# Antibody Fv mutations against a Psychrobacter barstar-domain protein

The target is a barstar (barnase inhibitor) domain-containing protein from Psychrobacter.

Target sequence: MSEVLDKATLLTHLAHACDFPSYFSPNWDSAWDCLTDSAVTHLILNLTTVEKINTEDFNVFKSIINDAYREFGKPQLWVIISPTNEA

Starting Fv, numbered sequentially along each chain: VH: QVQLQQSGPRLVRPSQTLSLTCAISGDSISARGVSWSWIRQSPSRGLEWLGRTYPQGSWQNDYAVSVKSRITVNPDTSRNQFTLQLNSVTPEDTALYYCARRSLFIPINEDSPTDYWGQGTLVTVSS VL: QSALTQPASVSGSPGQSITISCTGTSSDIGYYGYVNWYQQHPDKAPKVLLYEVSLRLSGVSSRFSGSKSGNTASLTISGLQAEDQADYHCSSWASDNTEVFGGGTKLTVL

Predicted structure:
């Protein structure tokens, strides 16, 4: 199963991973608001099933996560680079 | 700064056990998200991953099929080091042996860290 | 014997681009999809250039890029420089959770 990473899919993954509330609107500003209220400390990204990445959308995604990390100490964004059982 | 310092004999006779030690400074062997690996290199075989150990509840080990019957990688948390034991060596085990601290996952919203490798130990297996 | 197939050597002139291939099987590159690339100068340990096909480490020039299609990964070096002359290795993780390396490629900058 192959996947494309773009604005829509990134927002969907983030909302699921961080358990965003039902009032979440799929846009970057809403994601920022929900992310800063989330208790999640680590986001783990598995790129092995991803075939295509929209670079512009991914850069916005990274900047939002990085801004939250700098401001609130969470979450950190990690990429899996070897096979293991993750926590 | 993380540093890996290797020690062990440089000459081993056939049929004996090759034992190498990798001492870790600047990090704990119990650090999460990393593995402690042994990799060797020879002109005829190139780079060859031998195995690793890492903490995930209990200590986990993965070993290359080619050496699985002869290899053990042991963590020593009290000394902050890990070891390679390779039993029943032959001249084909002659190689430059490296230990390494290798990431299992890396942060992407920051600059990614590099792996850390020991200085290398050239081990000759000869009569 | 290496599990991953690389050309034994490639060459190029300063300023050119070159590509080094790394071909595996459904049991390694085709299983998980992990691919790493390493640069090794004489008498030195290998240095990681890329993780996970295309993720460049801090301090690695943007002239190095990677891609994958099927069971084959590629490392591309643009704007070749004399300092790029080195051995290049690829690696992947096999279905039994062991790492496998390619045989290595000697890059000569003419």
């Amino acid at each position: 199963m192959s996947e494309v990473l773009d604005k829509a899919t990134l927002l969907t993954h983030l909302a699921h991973a961080c358990d965003f509330p039902s009032y979440f609107s799929p846009n970057w500003d809403s994601a920022w608001d929900c992310l800063t209220d989330s208790a999640v400390t680590h986001l783990i990204l598995n790129l092995t099933t991803v075939e295509k990445i929209n670079t512009e959308d991914f850069n916005v995604f990274k900047s939002i996560i990085n801004d939250a990390y700098r401001e609130f100490g969470k979450p950190q964004l990690w990429v899996i680079i070897s096979p293991t059982n993750e926590a | 700064q993380v540093q890996l310092q290797q020690s062990g004999p440089r000459l081993v006779r056939p049929s004996q056990t090759l034992s190498l030690t990798c001492a870790i400074s600047g990090d704990s062997i119990s650090a999460r998200g990393v593995s402690w690996s042994w990799i060797r290199q020879s002109p005829s075989r190139g780079l060859e991953w031998l195995g690793r150990t890492y903490p995930q509840g209990s200590w986990q080990n993965d070993y290359a099929v080619s050496v699985k019957s002869r290899i053990t990688v042991n963590p020593d948390t009290s000394r902050n080091q890990f070891t390679l034991q390779l039993n029943s060596v032959t001249p084909e085990d002659t190689a430059l042996y490296y230990c390494a601290r290798r990431s299992l996952f890396i942060p992407i919203n920051e600059d990614s860290p590099t792996d850390y490798w020991g200085q290398g130990t050239l081990v000759t297996v000869s009569s | 014997q290496s599990a991953l197939t690389q050309p034994a050597s490639v060459s190029g002139s300063p300023g050119q681009s070159i590509t080094i291939s790394c071909t595996g099987t459904s049991s390694d590159i085709g299983y998980y999809g992990y691919v790493n690339w390493y640069q090794q100068h004489p008498d030195k340990a290998p240095k990681v250039l890329l993780y996970e096909v295309s993720l460049r480490l801090s301090g690695v020039s943007s002239r190095f890029s990677g891609s994958k299609s099927g069971n084959t990964a590629s490392l591309t070096i643009s704007g070749l420089q004399a300092e790029d002359q080195a051995d290049y290795h690829c690696s992947s993780w096999a279905s039994d959770n062991t790492e496998v390396f390619g045989g290595g490629t000697k890059l000569t900058v003419l």

All structures and effects on binding here are computed, not measured, and reflect how a prediction rates each interface.

## CDR-H3 and the target strand

Against the starting design, our first reference, the VH F105→P + VH E110→D candidate loses heavily on predicted affinity. In CDR-H3, F105 rests on target W78, while E110 only grazes the target. The candidate cannot be placed reliably, so its contacts are unknown. Proline removes the aromatic ring and may distort a loop that pairs with the target's backbone.

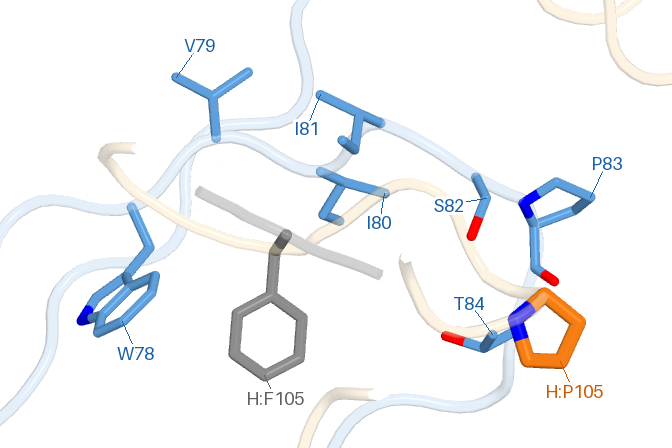
VH F105→P, laid onto the earlier pose beside target W78 to T84, with the old side chain gray, the new one orange and the target blue. The close-ups each come from a single predicted structure, whose polar contacts are dashed; some don't hold up in repeat predictions, and the text doesn't count them.

VH E110→W + VL Y51→V has no appreciable effect on predicted binding. The tryptophan finds no stable partner, and the smaller framework valine still meets target I81, so that contact apparently needs no ring. Ties, like losses, leave the reference unchanged.

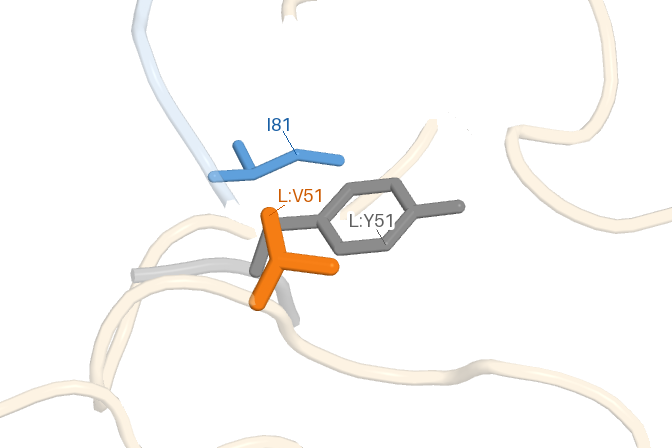
VL Y51→V beside target I81.

For VH I106→L + VL Y32→M, predicted binding goes down. Leucine keeps the backbone hydrogen bond to target V79 and the contact with I81. However, the Fv sits differently, and CDR-L1 position 32 moves from target P83 to I53, T55 and F58. Either mutation could be responsible.

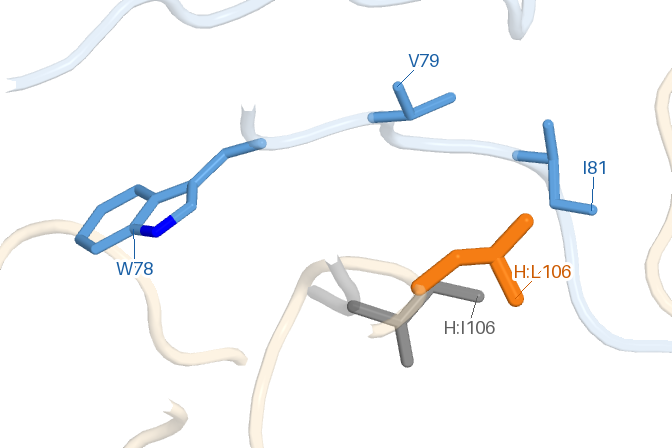
VH I106→L beside target W78, V79 and I81.

Against the reference, VH I106→V + VH P107→N wins on predicted affinity, and both mutations are carried forward. Valine keeps the same hold on target V79 and I81, and asparagine replaces proline against target W78. VH T114 gains contact with target I81, while VL L55 leaves target V79. These similar contacts hardly explain the gain, though a β-branched valine with no proline after it may suit strand pairing.

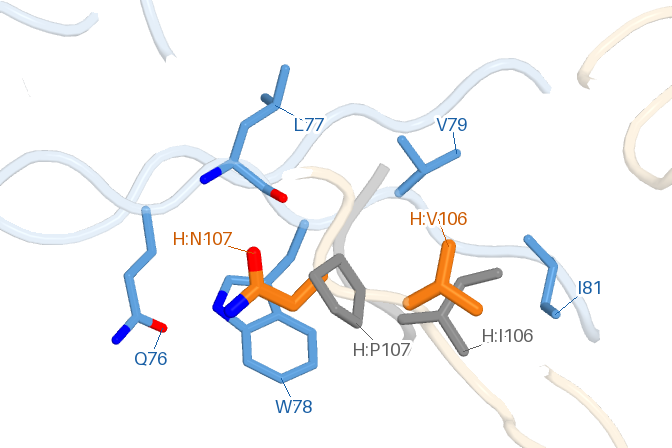
VH I106→V + VH P107→N along target Q76 to V79 and I81.

## CDR-H2, VL and the target loops

VH R52→L + VH S103→K weakens predicted binding. In CDR-H2, R52 hydrogen-bonds to target S82 and the P83 backbone. Leucine's side chain can do neither and merely brushes target T84. VH Y54 and L104 also lose bonds to target N85 and S82, respectively. VH 103 stays marginal, making the lost arginine the likelier cause.

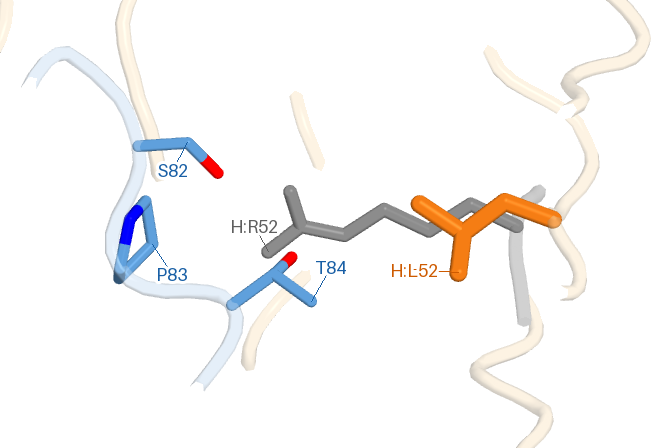
VH R52→L beside target S82, P83 and T84.

With VL G33→L + VL E52→D, predicted binding goes up, making this candidate the reference. Glycine has no lasting contact, whereas leucine reaches from CDR-L1 to target V50, E51 and I53, plausibly burying more nonpolar surface. In CDR-L2, aspartate meets target L47 and I81 just as glutamate does. New hydrogen bonds also link VH N109 to target N66 and VL Y34 to target T48.

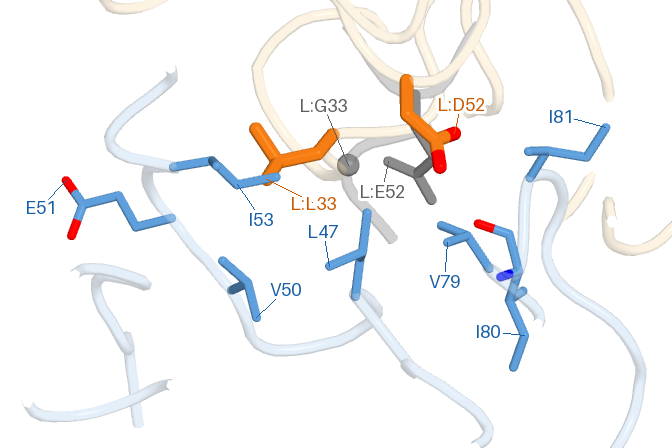
VL G33→L + VL E52→D near target L47, V50, E51, I53 and I81.

The VH R52→Q + VL Y34→R candidate loses to the new reference on computed affinity. Glutamine is polar but shorter than arginine, and misses the bonds to target S82 and P83. VL Y34 lies across target L47 and I80 to P83 and bonds to T48, whereas arginine retains only P83. A charge may suit this largely nonpolar patch poorly, but the two losses cannot be separated.

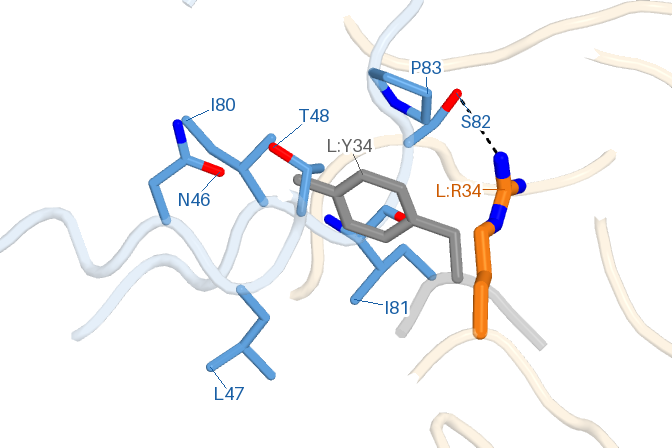
VL Y34→R among target L47, T48 and I80 to P83.

VL Y34→V + VL W93→Y leaves predicted binding about the same. Valine keeps target L47 and I81 but gives up the T48 bonds. In CDR-L3, tyrosine preserves aromatic packing against target S82 and P83 and adds a hydrogen bond to S82, which may offset that loss.

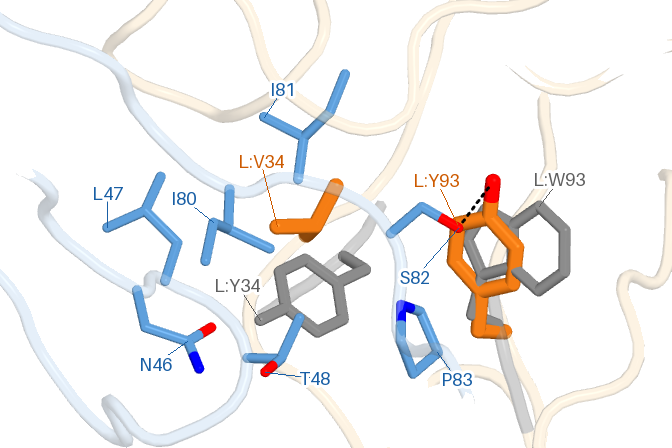
VL Y34→V + VL W93→Y near target L47, T48 and I81 to P83.

With VH S103→Y + VL L33→V, expected binding stays put. Despite its bulk, tyrosine only skims target I81 and S82, as serine does. Valine covers leucine's patch plus target L47 and K52, suggesting that either branched hydrophobic side chain serves.

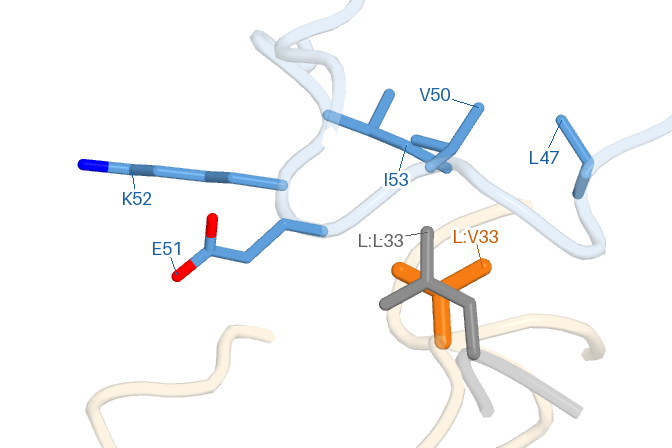
VL L33→V against target L47 and V50 to I53.

Against the reference, VH S103→Q + VL S54→N ties on modelled affinity. Both positions stay at the fringe, the first near target I81 and the second near target T55, where neither new amide finds a hydrogen bond to the target.

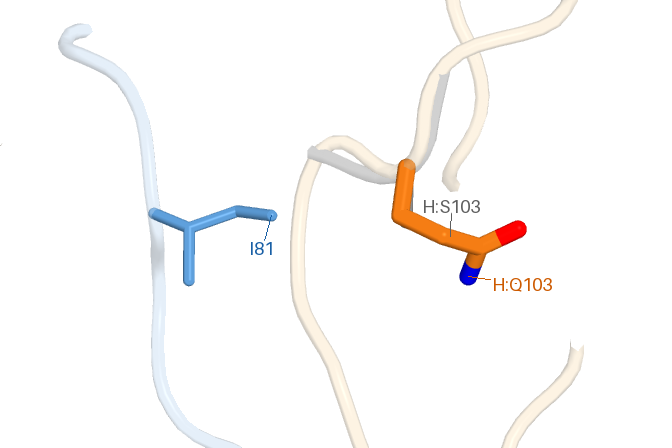
VH S103→Q beside target I81.

## The target strand and its C-terminal tail

VH G57→S + VH F105→I improves predicted binding and becomes the reference. Where glycine has no stable contact, the CDR-H2 serine hydrogen-bonds to target E86, and nearby VH Y54 and Q60 gain bonds to target N85. Isoleucine keeps phenylalanine's contacts with target W78 and I80 and adds V79. Its β-branched shape favors extended backbones, which may suit this stretch far better than proline.

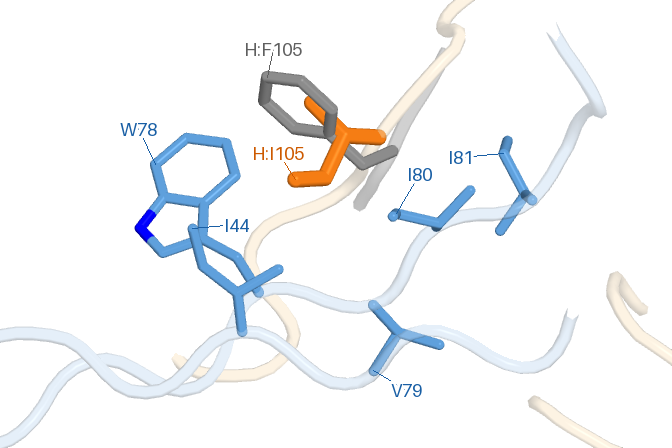
VH F105→I beside target I44 and W78 to I81.

For VH S57→V + VL D52→P, predicted binding holds level. The bonds from VH S57, Y54 and Q60 just gained disappear, suggesting that they matter little or are compensated. Proline keeps target I81 but leaves L47, which neighboring VL V53 picks up along with target F58.

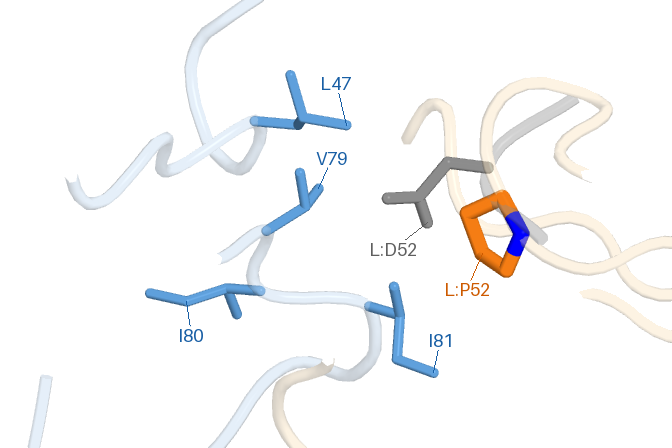
VL D52→P near target L47 and V79 to I81.

## The VL loops and the edge of CDR-H3

Against the reference, VL L33→A + VL W93→L loses by a wide margin on predicted affinity. Alanine scarcely reaches target V50 and lets go of E51 and I53. Leucine at VL 93 keeps target P83 but loses S82, and VH R52 loses its bonds to both. Since valine and tyrosine are tolerated at these respective VL positions, the cost may come from too little bulk at 33, no ring at 93, or both.

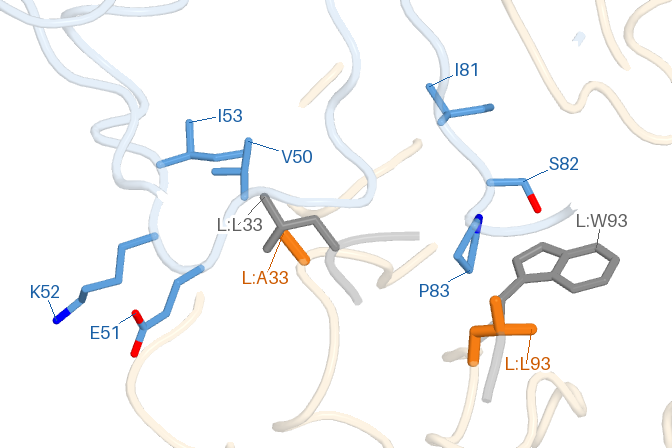
VL L33→A + VL W93→L beside target V50 to I53 and I81 to P83.

VL Y34→L + VL V53→L makes little difference to predicted binding. Leucine at 34 sits against target L47, T48 and I81 without tyrosine's hydrogen bonds, so nonpolar coverage seems sufficient. VL 53 goes from no stable contact to a glancing one with target I53.

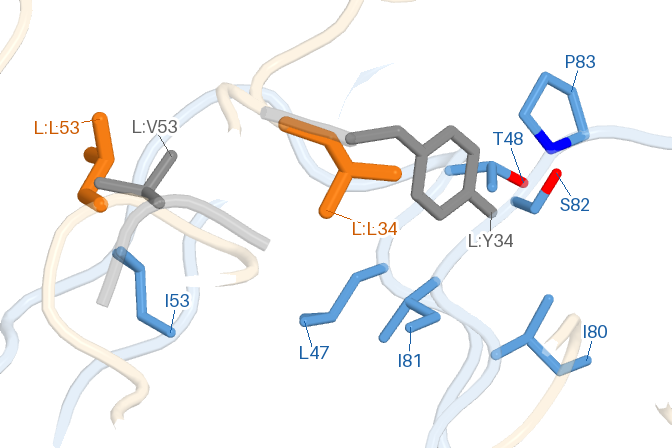
VL Y34→L + VL V53→L near target L47, T48, I53 and I81.

With VH S103→P + VH I108→V, computed binding stays put. Proline settles against target I81, which serine only grazes. Valine preserves the backbone bond and packing with target L77 and adds V79. The strand pairing survives, and the extra contacts bring no evident gain.

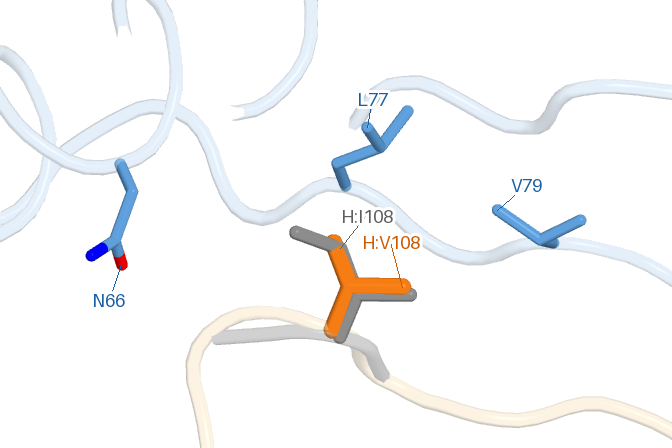
VH I108→V beside target N66, L77 and V79.

The VL Y34→I + VL L55→G candidate ties with the reference on predicted affinity. Isoleucine holds target L47 and I81, like valine and leucine at this position. Glycine gives up CDR-L2 packing against target K62 and V79, perhaps balanced by a new salt bridge from VL D52 to target K62.

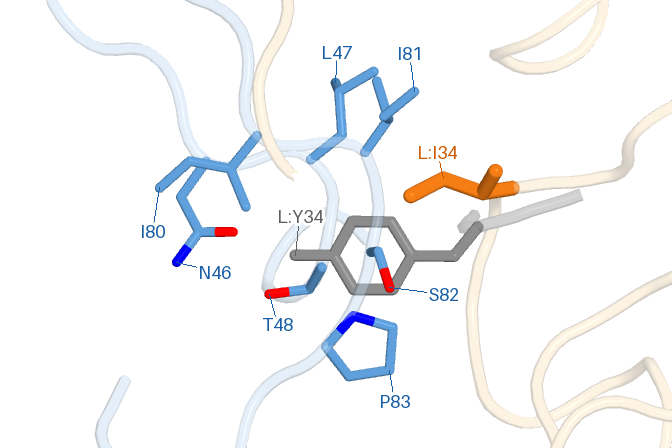
VL Y34→I among target L47, T48 and I80 to P83.

VH S57→N + VL D52→E has essentially no effect on predicted binding. Asparagine loses serine's bonds to target E86, and the restored glutamate still meets target L47 and I81. This hints that the earlier gains owe more to VH I105 and VL L33 than to their companion mutations, although neither is tested alone.

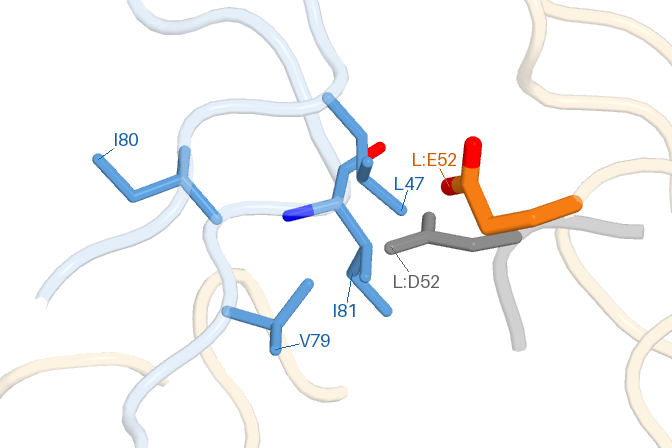
VL D52→E near target L47 and V79 to I81.

For VH V106→D + VH N107→S, predicted binding drops sharply. Aspartate keeps the backbone bond to target V79 but loses the packing against I81, and serine has only a slight touch on target W78. VH I105 and VL L55 also leave target V79. A charge beside this hydrophobic strand is probably costly, though the smaller serine may contribute.

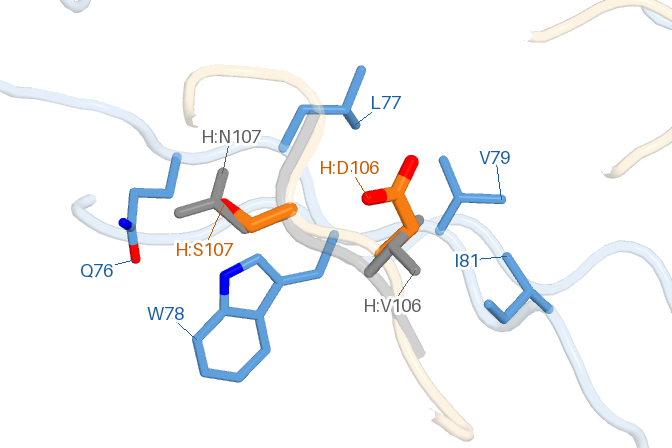
VH V106→D + VH N107→S along target Q76 to V79 and I81.

## The whole interface

The best design is the last reference, predicted to bind far better than the start. It carries VH G57→S + F105→I + I106→V + P107→N and VL G33→L + E52→D.

Final Fv: VH: QVQLQQSGPRLVRPSQTLSLTCAISGDSISARGVSWSWIRQSPSRGLEWLGRTYPQSSWQNDYAVSVKSRITVNPDTSRNQFTLQLNSVTPEDTALYYCARRSLIVNINEDSPTDYWGQGTLVTVSS VL: QSALTQPASVSGSPGQSITISCTGTSSDIGYYLYVNWYQQHPDKAPKVLLYDVSLRLSGVSSRFSGSKSGNTASLTISGLQAEDQADYHCSSWASDNTEVFGGGTKLTVL

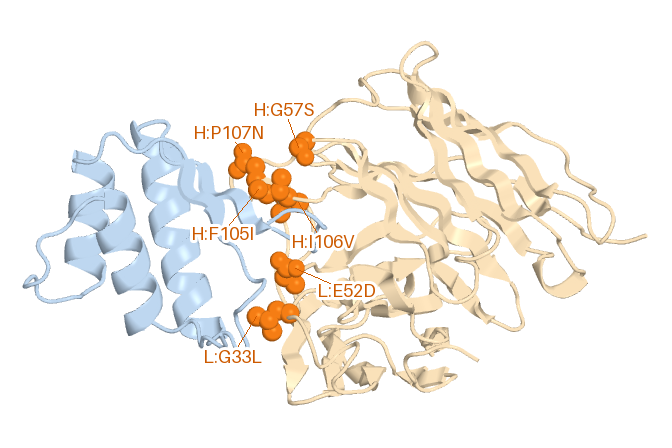
The final complex, with the target pale blue, the Fv pale orange and the mutated side chains as orange spheres.

The predictions favor a CDR-H3 that pairs with the target's backbone, joining VH 104, 106 and 108 to target I81, V79 and L77. Hydrophobic, β-branched side chains suit VH 105, 106 and 108, with VH N107 against target W78. Around target S82 and P83, the preference is for arginine at VH 52 and an aromatic ring at VL 93. The target loop from L47 to I53 favors leucine or valine at VL 33, and tyrosine or a branched aliphatic residue at VL 34. VH 57, VH 103 and VL 52 accept more variety.

Because the mutations come in pairs, these preferences are inferences. With that caveat, the predictions argue against proline at VH 105, leucine or aspartate at VH 106, replacing VH R52, arginine at VL 34, and shrinking VL 33 while removing the ring at VL 93.